# Substitutions in a nanobody modelled against a *Qipengyuania* CHRD domain-containing protein

Target, the CHRD domain-containing protein: MKLRPWVIALTGIAVAALYMGASAQSGSVLSANLYGEDVVGGGAGEEAYGDFNAYAEPAAQSLCYYLEAKGVGEVTSAHVHSGKRGKNGRELVALQMSAMDETCTGVSGETIDAMIARPADYYVDVHTDAYPRGALRGQLSG

Starting binder, a nanobody (VHH), numbered sequentially: QVQLQESGGGLVQAGGSLRLSCAASGSISGINYMGWYRQAPGKQREFVAISKGRYAFHAGSVKGRFTISRDNAKNTVYLQMNSLEPEDTAVYYCNVRVNGQQYWGQGTQVTVSA

The predicted pose of the binder on its target:
Amino acid sequence: MKLRPWVIALTGIAVAALYMGASAQSGSVLSANLYGEDVVGGGAGEEAYGDFNAYAEPAAQSLCYYLEAKGVGEVTSAHVHSGKRGKNGRELVALQMSAMDETCTGVSGETIDAMIARPADYYVDVHTDAYPRGALRGQLSG
Amino acid sequence: QVQLQESGGGLVQAGGSLRLSCAASGSISGINYMGWYRQAPGKQREFVAISKGRYAFHAGSVKGRFTISRDNAKNTVYLQMNSLEPEDTAVYYCNVRVNGQQYWGQGTQVTVSA
Repeated sequence: MKLRPWVIALTGIAVAALYMGASAQSGSVLSANLYGEDVVGGGAGEEAYGDFNAYAEPAAQSLCYYLEAKGVGEVTSAHVHSGKRGKNGRELVALQMSAMDETCTGVSGETIDAMIARPADYYVDVHTDAYPRGALRGQLSG
Repeated sequence: QVQLQESGGGLVQAGGSLRLSCAASGSISGINYMGWYRQAPGKQREFVAISKGRYAFHAGSVKGRFTISRDNAKNTVYLQMNSLEPEDTAVYYCNVRVNGQQYWGQGTQVTVSA
């Protein structure tokens, strides 16, 4: 958010002539489709869905994302977890529902590298009062 | 209000290509989110590709084969669909988000025959 791209790319001053643009090239996109049927033990019904779309920059320790859910009522919490499809795992990143704008949060470079390397080993979920163990879930893909 | 005009669907053989278009009009000042979702028979709706801000996102199942692009002067988003497979058969929906509201197209059928 407040971090300017070149604040981290200070080194770009001398080599800007190398045809190197802003360091958006230093990150990767991560995405997920979220459904109730993917929640271990079951979640919201078939009319509920969500999506997560993120740009992750390990060197900047930054995850900037859009997270939306429909048909689930008020979301109480959302996270990225480690865990393969069908299994629950450790919470790694707390997320906020991103109304219509990008939201950014700090995430260690090691965690981001792991998500980029094996996105299917990680998932996004959304919780509500009606579904405290999870309303919607989806594995990451890159 | 926002109106969406979708086009470009149809029947194509596996391996073929199609380009979907969705033009937005009406109260569309400041559109920053345009995208494509799809729903196949017996399956839930899933995102396919999204253009948001300076980023393009593609679902893992279409990455490398489908490319989202847009023409801001025409407020039109495109989905170039290459190397189509029977599993891509679905109704494709345009989704535009502006000023805190979502708008959906009526859907366009894409059918990929073996």

All structures and binding outcomes were computed, and none was checked by experiment.

## Variant 1: p.Gln102Asn

Binder Gln102, in CDR3, made only marginal contact with target Glu68 and Lys70. Carrying p.Gln102Asn, the modelled complex appeared less stable than that of the starting design, which remained the working design. No reliable pose emerged. Asparagine keeps the amide but is one methylene shorter, so reach may have mattered.

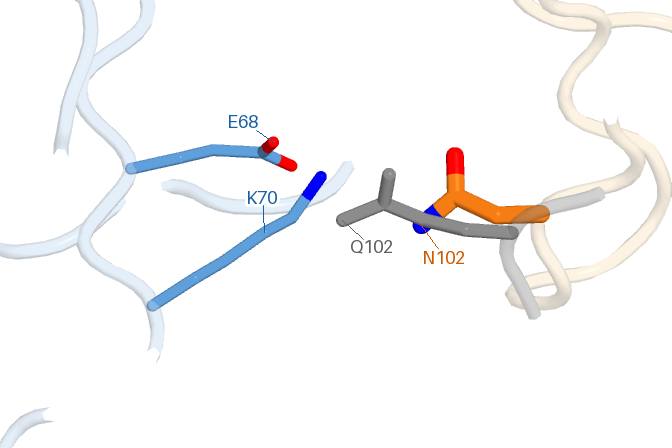
p.Gln102Asn near target Glu68 and Lys70, with the old side chain gray, the new one orange and target residues blue. In every panel, a dashed line is a polar contact in that particular model; some don't hold up in repeat predictions, and the text doesn't count them.

## Variant 2: p.Tyr55His

Binder Tyr55, in CDR2, rested against the target's own Tyr55. Replacing it with histidine helped predicted binding, and the substitution was carried forward. His55 preserved the packing, while binder Arg97 gained a hydrogen bond to the backbone of target Ala99. The smaller ring may have allowed the binder to settle more closely.

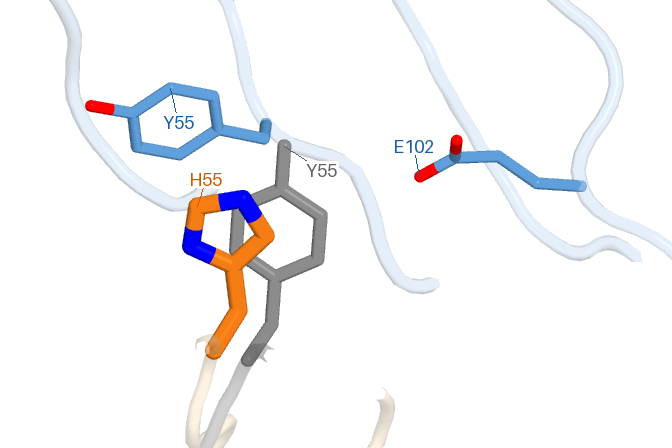
p.Tyr55His with target Tyr55 and Glu102.

## Variant 3: p.Arg97Tyr

Binder Arg97, in CDR3, formed a salt bridge with target Glu68, hydrogen-bonded to the Ala99 backbone and lay against Met100. In the model, p.Arg97Tyr seemed to hurt binding severely, and it was set aside. The binder could not be placed with confidence. In this sequence background, a neutral ring apparently did not make up for the lost charge pair.

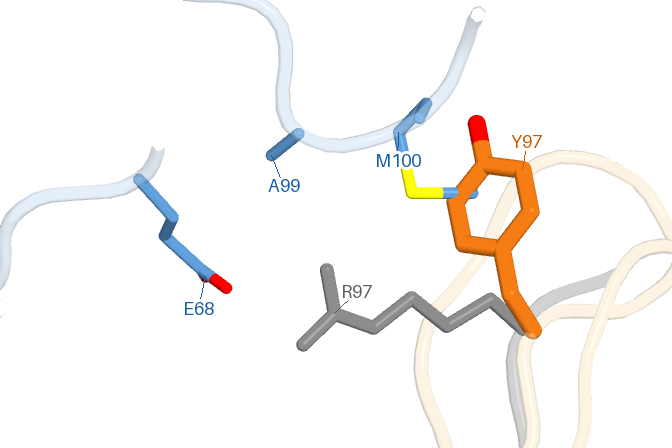
p.Arg97Tyr laid onto the earlier design's pose, with target Glu68, Ala99 and Met100.

## Variant 4: p.Ile50Gly

Binder Ile50, in CDR2, only grazed target Asn53. According to the prediction, p.Ile50Gly made the binder far worse at holding the target, so isoleucine stayed. The variant lacked a dependable pose. So small a contact hardly explains the loss; removing a branched hydrophobic side chain may instead have loosened the support for CDR2.

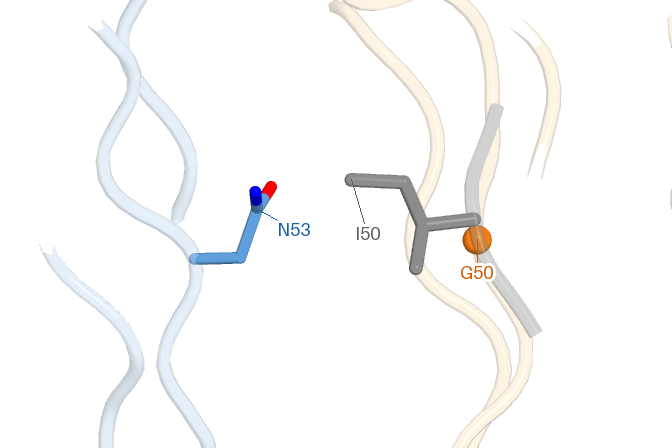
p.Ile50Gly with target Asn53.

## Variant 5: p.Gln102Glu

In the working design, binder Gln102 now hydrogen-bonded to target Glu68. Introduced into this binder, p.Gln102Glu was a predicted improvement for binding and was retained. Glu102 formed a salt bridge with target Lys70. That pairing presumably outweighed both the nearby like charge of target Glu68 and the loss of a hydrogen bond between binder Lys52 and target Tyr66.

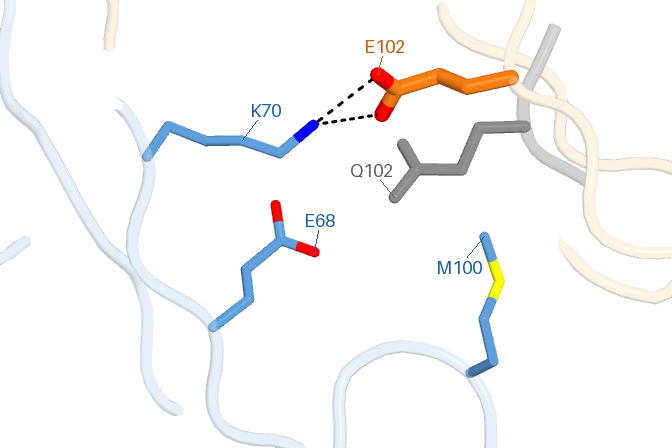
p.Gln102Glu with target Glu68, Lys70 and Met100.

## Variant 6: p.His55Tyr

Binder His55 packed against target Tyr55. Within the binder, restoring the original tyrosine decreased computed affinity, and histidine was kept. The tyrosine still met the same target ring, so the contacts did not explain the difference. The preference for histidine had nevertheless held in two backgrounds.

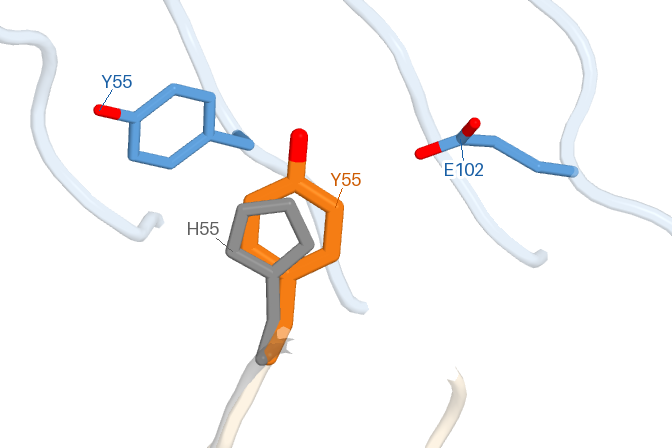
p.His55Tyr with target Tyr55 and Glu102.

## Variant 7: p.Lys52Met + p.Arg97Asp

Binder Lys52, in CDR2, leaned on target Tyr66, while binder Arg97 paired with target Glu68 and touched Met100. With both substitutions, the modelled complex appeared far less stable than that of the working design, and neither was adopted. No credible pose was obtained. Removing two positive charges and adding a negative one near Glu68 plausibly caused repulsion, although the two effects could not be separated.

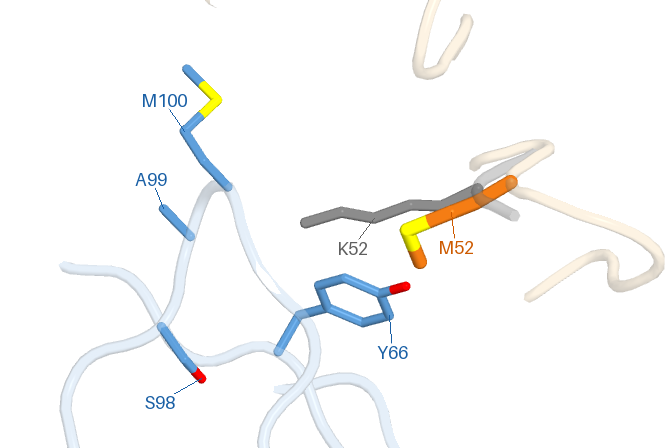
p.Lys52Met, from the double variant laid onto the earlier design's pose, with target Tyr66, Ser98, Ala99 and Met100.

## Variant 8: p.Phe57Leu

Binder Phe57, in CDR2, covered target Val29, Asn53, Ala54 and Tyr66. Leucine at this position greatly hurt predicted binding and was discarded. The placement of the binder became uncertain. Leucine is also hydrophobic, but probably lacked the broad, flat face needed to span these strand residues.

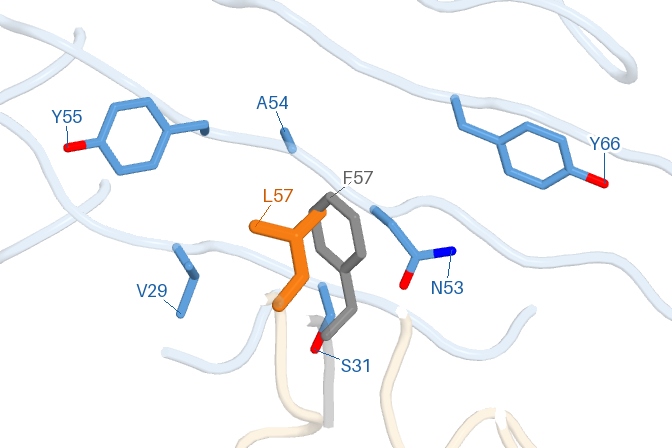
p.Phe57Leu with target Val29, Ser31, Asn53, Ala54, Tyr55 and Tyr66.

## Variant 9: p.Ala56Val + p.Arg97Tyr

Binder Ala56, in CDR2, brushed target Val29, and binder Arg97 retained its salt bridge with target Glu68 and its packing on Met100. Together, the substitutions seemed to help binding in the model, and both entered the working design.

Val56 still only brushed Val29, whereas Tyr97 hydrogen-bonded to Glu68 and packed against Met100. Tyrosine could thus serve both partners without a charge. Its poor showing in variant 3 came in a binder lacking both Val56 and Glu102, so either might have enabled it, and neither new substitution could be credited alone.

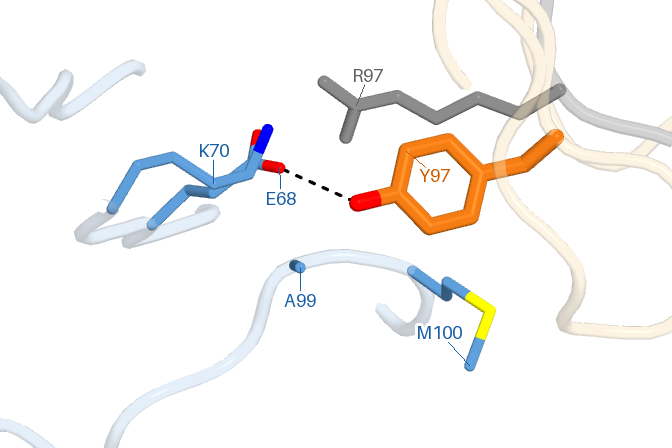
p.Arg97Tyr with target Glu68, Lys70, Ala99 and Met100.

## Variant 10: p.Gly100Gln

Binder Gly100, in CDR3, lay in slight contact with target Met100. By prediction, p.Gly100Gln left the binder about as good at holding the target, and glycine was kept. Gln100 made the same glancing contact, suggesting that the added side chain found little to engage.

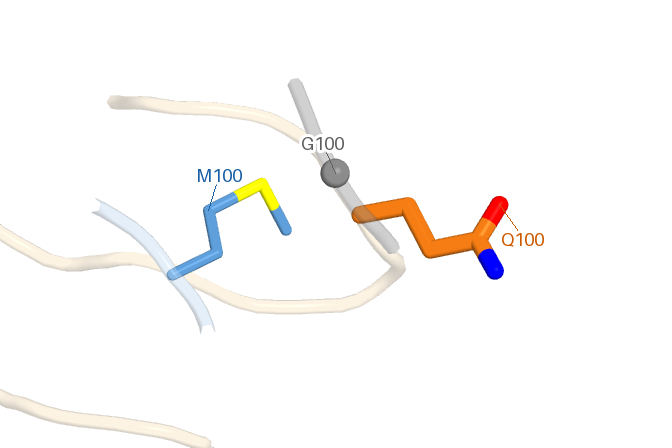
p.Gly100Gln with target Met100.

## Variant 11: p.His55Met

Binder His55 still sat against target Tyr55. Introduced here, methionine was a major setback for predicted binding and was not retained. Met55 reached the same tyrosine, but binder Lys52 lost a hydrogen bond to the backbone of target Ala99. A compact ring may have positioned CDR2 better than either a flexible chain or the bulkier tyrosine.

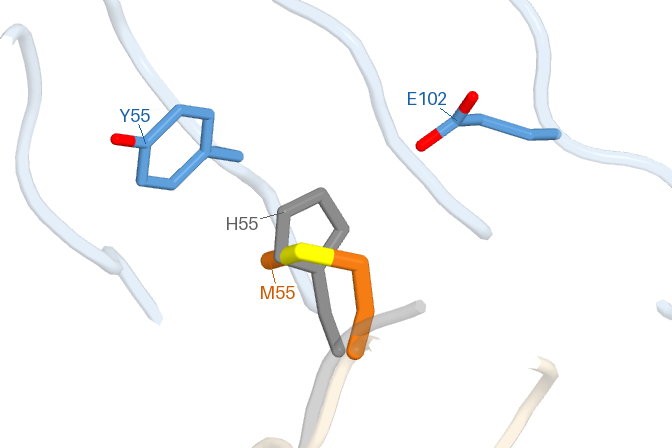
p.His55Met with target Tyr55 and Glu102.

## Variant 12: p.Ala59Ser

Binder Ala59, in CDR2, scarcely met target Asn33. The change to serine left computed affinity essentially unaltered, and the working design stood. Ser59 lightly touched target Asn33 and Ser141. The backbone of target Ala99 gained a hydrogen bond from binder Tyr33 and lost one from binder Lys52, an exchange that may have evened out.

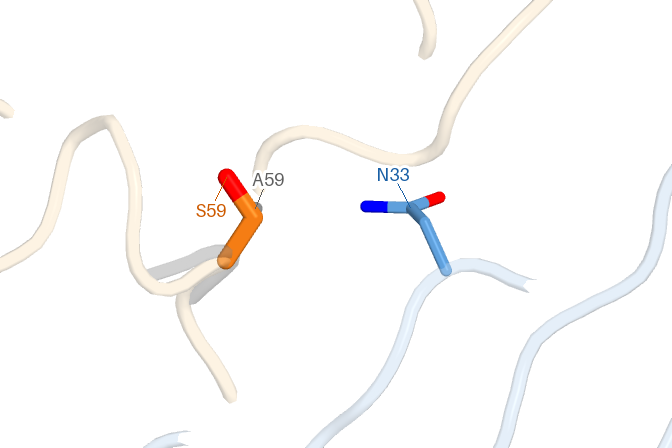
p.Ala59Ser with target Asn33.

## Variant 13: p.Tyr33Met

Binder Tyr33, in CDR1, hydrogen-bonded to target Glu68. Carrying p.Tyr33Met, the modelled complex appeared more stable, and this variant became the working design. Met33 had no persistent target contact, but two salt bridges appeared: binder Lys52 with target Glu68, and binder Arg54 with target Glu102. Removing the tyrosine probably freed Glu68 for a charged partner, making the benefit indirect.

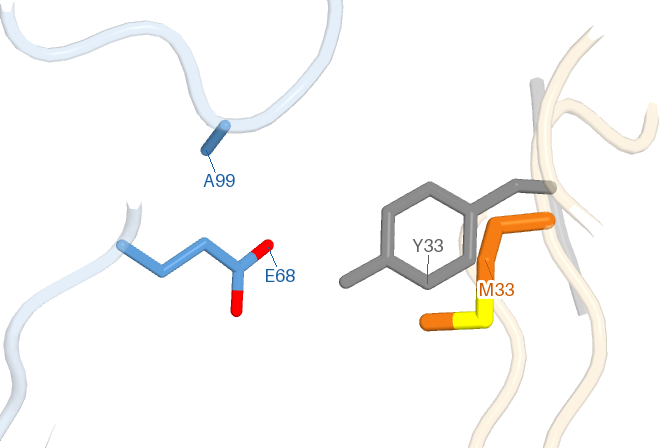
p.Tyr33Met with target Glu68 and Ala99.

## Variant 14: p.Glu102Asp

Binder Glu102 formed a salt bridge with target Lys70, close to the like charge of target Glu68. Aspartate sharply hurt predicted binding and was rejected. Asp102 kept both relationships, so the contacts did not account for so large a loss. As with asparagine earlier, the shorter side chain may have imposed poorer geometry.

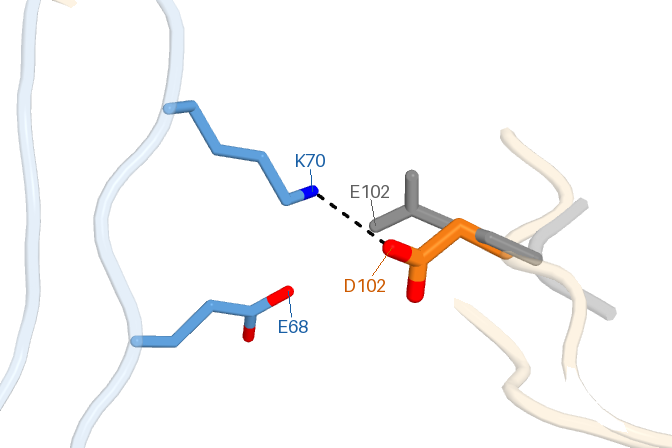
p.Glu102Asp with target Glu68 and Lys70.

## Variant 15: p.Lys52His

Binder Lys52 now packed on target Tyr66, paired with Glu68 and hydrogen-bonded to the Ala99 backbone. In the model, p.Lys52His seemed to impair binding greatly, so lysine stayed. His52 lay against target Tyr66 and Met100 and bonded to the Met100 backbone. However, the salt bridge to Glu68 disappeared, as did that between binder Arg54 and target Glu102. A short, largely neutral ring was apparently a poor replacement for a long cation.

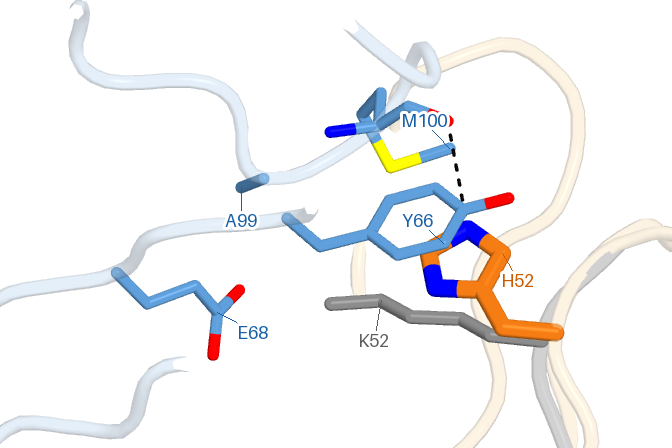
p.Lys52His with target Tyr66, Glu68, Ala99 and Met100.

## Variant 16: p.Phe57Leu

In the updated working design, binder Phe57 still spanned target Val29, Asn53, Ala54 and Tyr66. According to the prediction, leucine again made the binder much worse at holding the target, and it was dropped. Once more there was no trustworthy pose, suggesting that the intervening gains had not reduced the need for the aromatic ring.

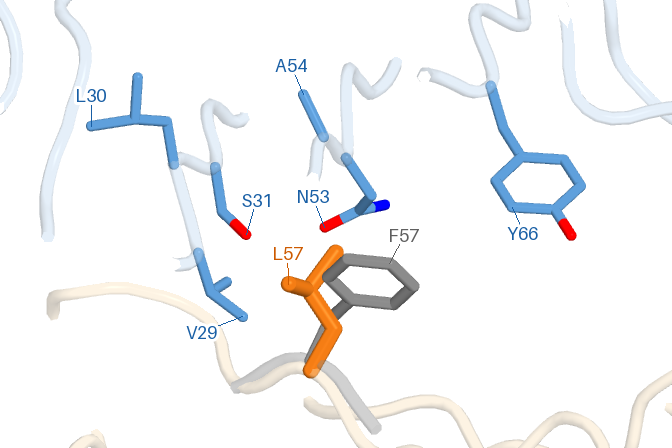
p.Phe57Leu laid onto the earlier design's pose, with target Val29, Leu30, Ser31, Asn53, Ala54 and Tyr66.

## Variant 17: p.Lys52Arg + p.Phe57Leu

Binder Lys52 engaged target Tyr66, Glu68 and the Ala99 backbone, and binder Phe57 occupied its usual patch around target Val29 and Asn53. The paired substitutions were a large setback for predicted binding, and neither was kept. No well-defined pose resulted. Because p.Phe57Leu alone had been so damaging, the effect of arginine, which preserves the positive charge, remained unknown.

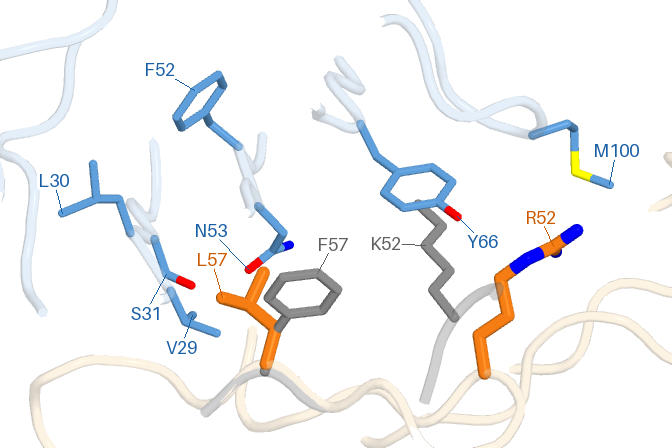
p.Lys52Arg + p.Phe57Leu laid onto the earlier design's pose, with target Val29, Leu30, Ser31, Phe52, Asn53, Tyr66 and Met100.

## Final design

The best design overall was variant 13, carrying p.Tyr33Met + p.Tyr55His + p.Ala56Val + p.Arg97Tyr + p.Gln102Glu. It was predicted to bind far better than the starting nanobody, with a confidently modelled interface.

Final sequence: QVQLQESGGGLVQAGGSLRLSCAASGSISGINMMGWYRQAPGKQREFVAISKGRHVFHAGSVKGRFTISRDNAKNTVYLQMNSLEPEDTAVYYCNVYVNGQEYWGQGTQVTVSA

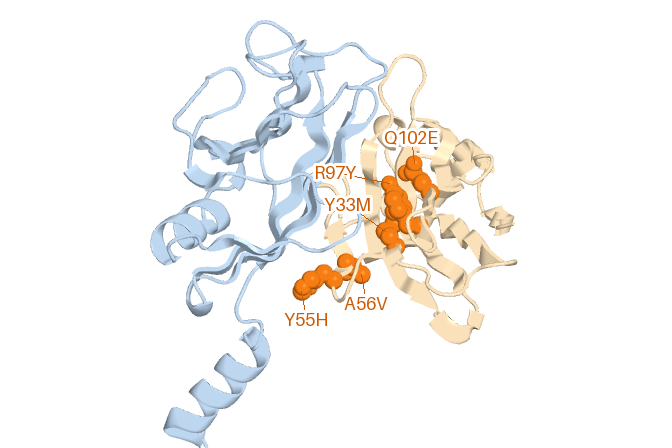
The whole final complex, with the target pale blue, the binder pale orange and side chains that differ from the start as orange spheres.

## What the predictions favor against this target

On the target's strands, the predictions favored a broad aromatic side chain, binder Phe57, over Val29, Asn53, Ala54 and Tyr66, and a compact ring, binder His55, against Tyr55. The charged residues favored partners with sufficient reach: binder Lys52 for target Glu68, binder Glu102 for target Lys70, and binder Arg54 for target Glu102. Binder Tyr97 served target Glu68 and Met100, but was favored only alongside Val56 and Glu102. Position 33 did better with methionine, which left Glu68 available.

The binder's framework supplied much of the remaining modelled interface, although it was never varied. Phe47 covered target Ser31, Asn33, Asp51 and Asn53; Tyr37 bonded to target Asp51; Gln44 and Glu46 met target Tyr35; and Gly60 and Lys63 held the target's C-terminus.

Binder positions 59 and 100 tolerated the substitutions tried, without gain. The predictions argued against glycine at 50, histidine at 52, methionine or tyrosine at 55, leucine at 57, shorter side chains at 102, and the combination of Met52 with Asp97.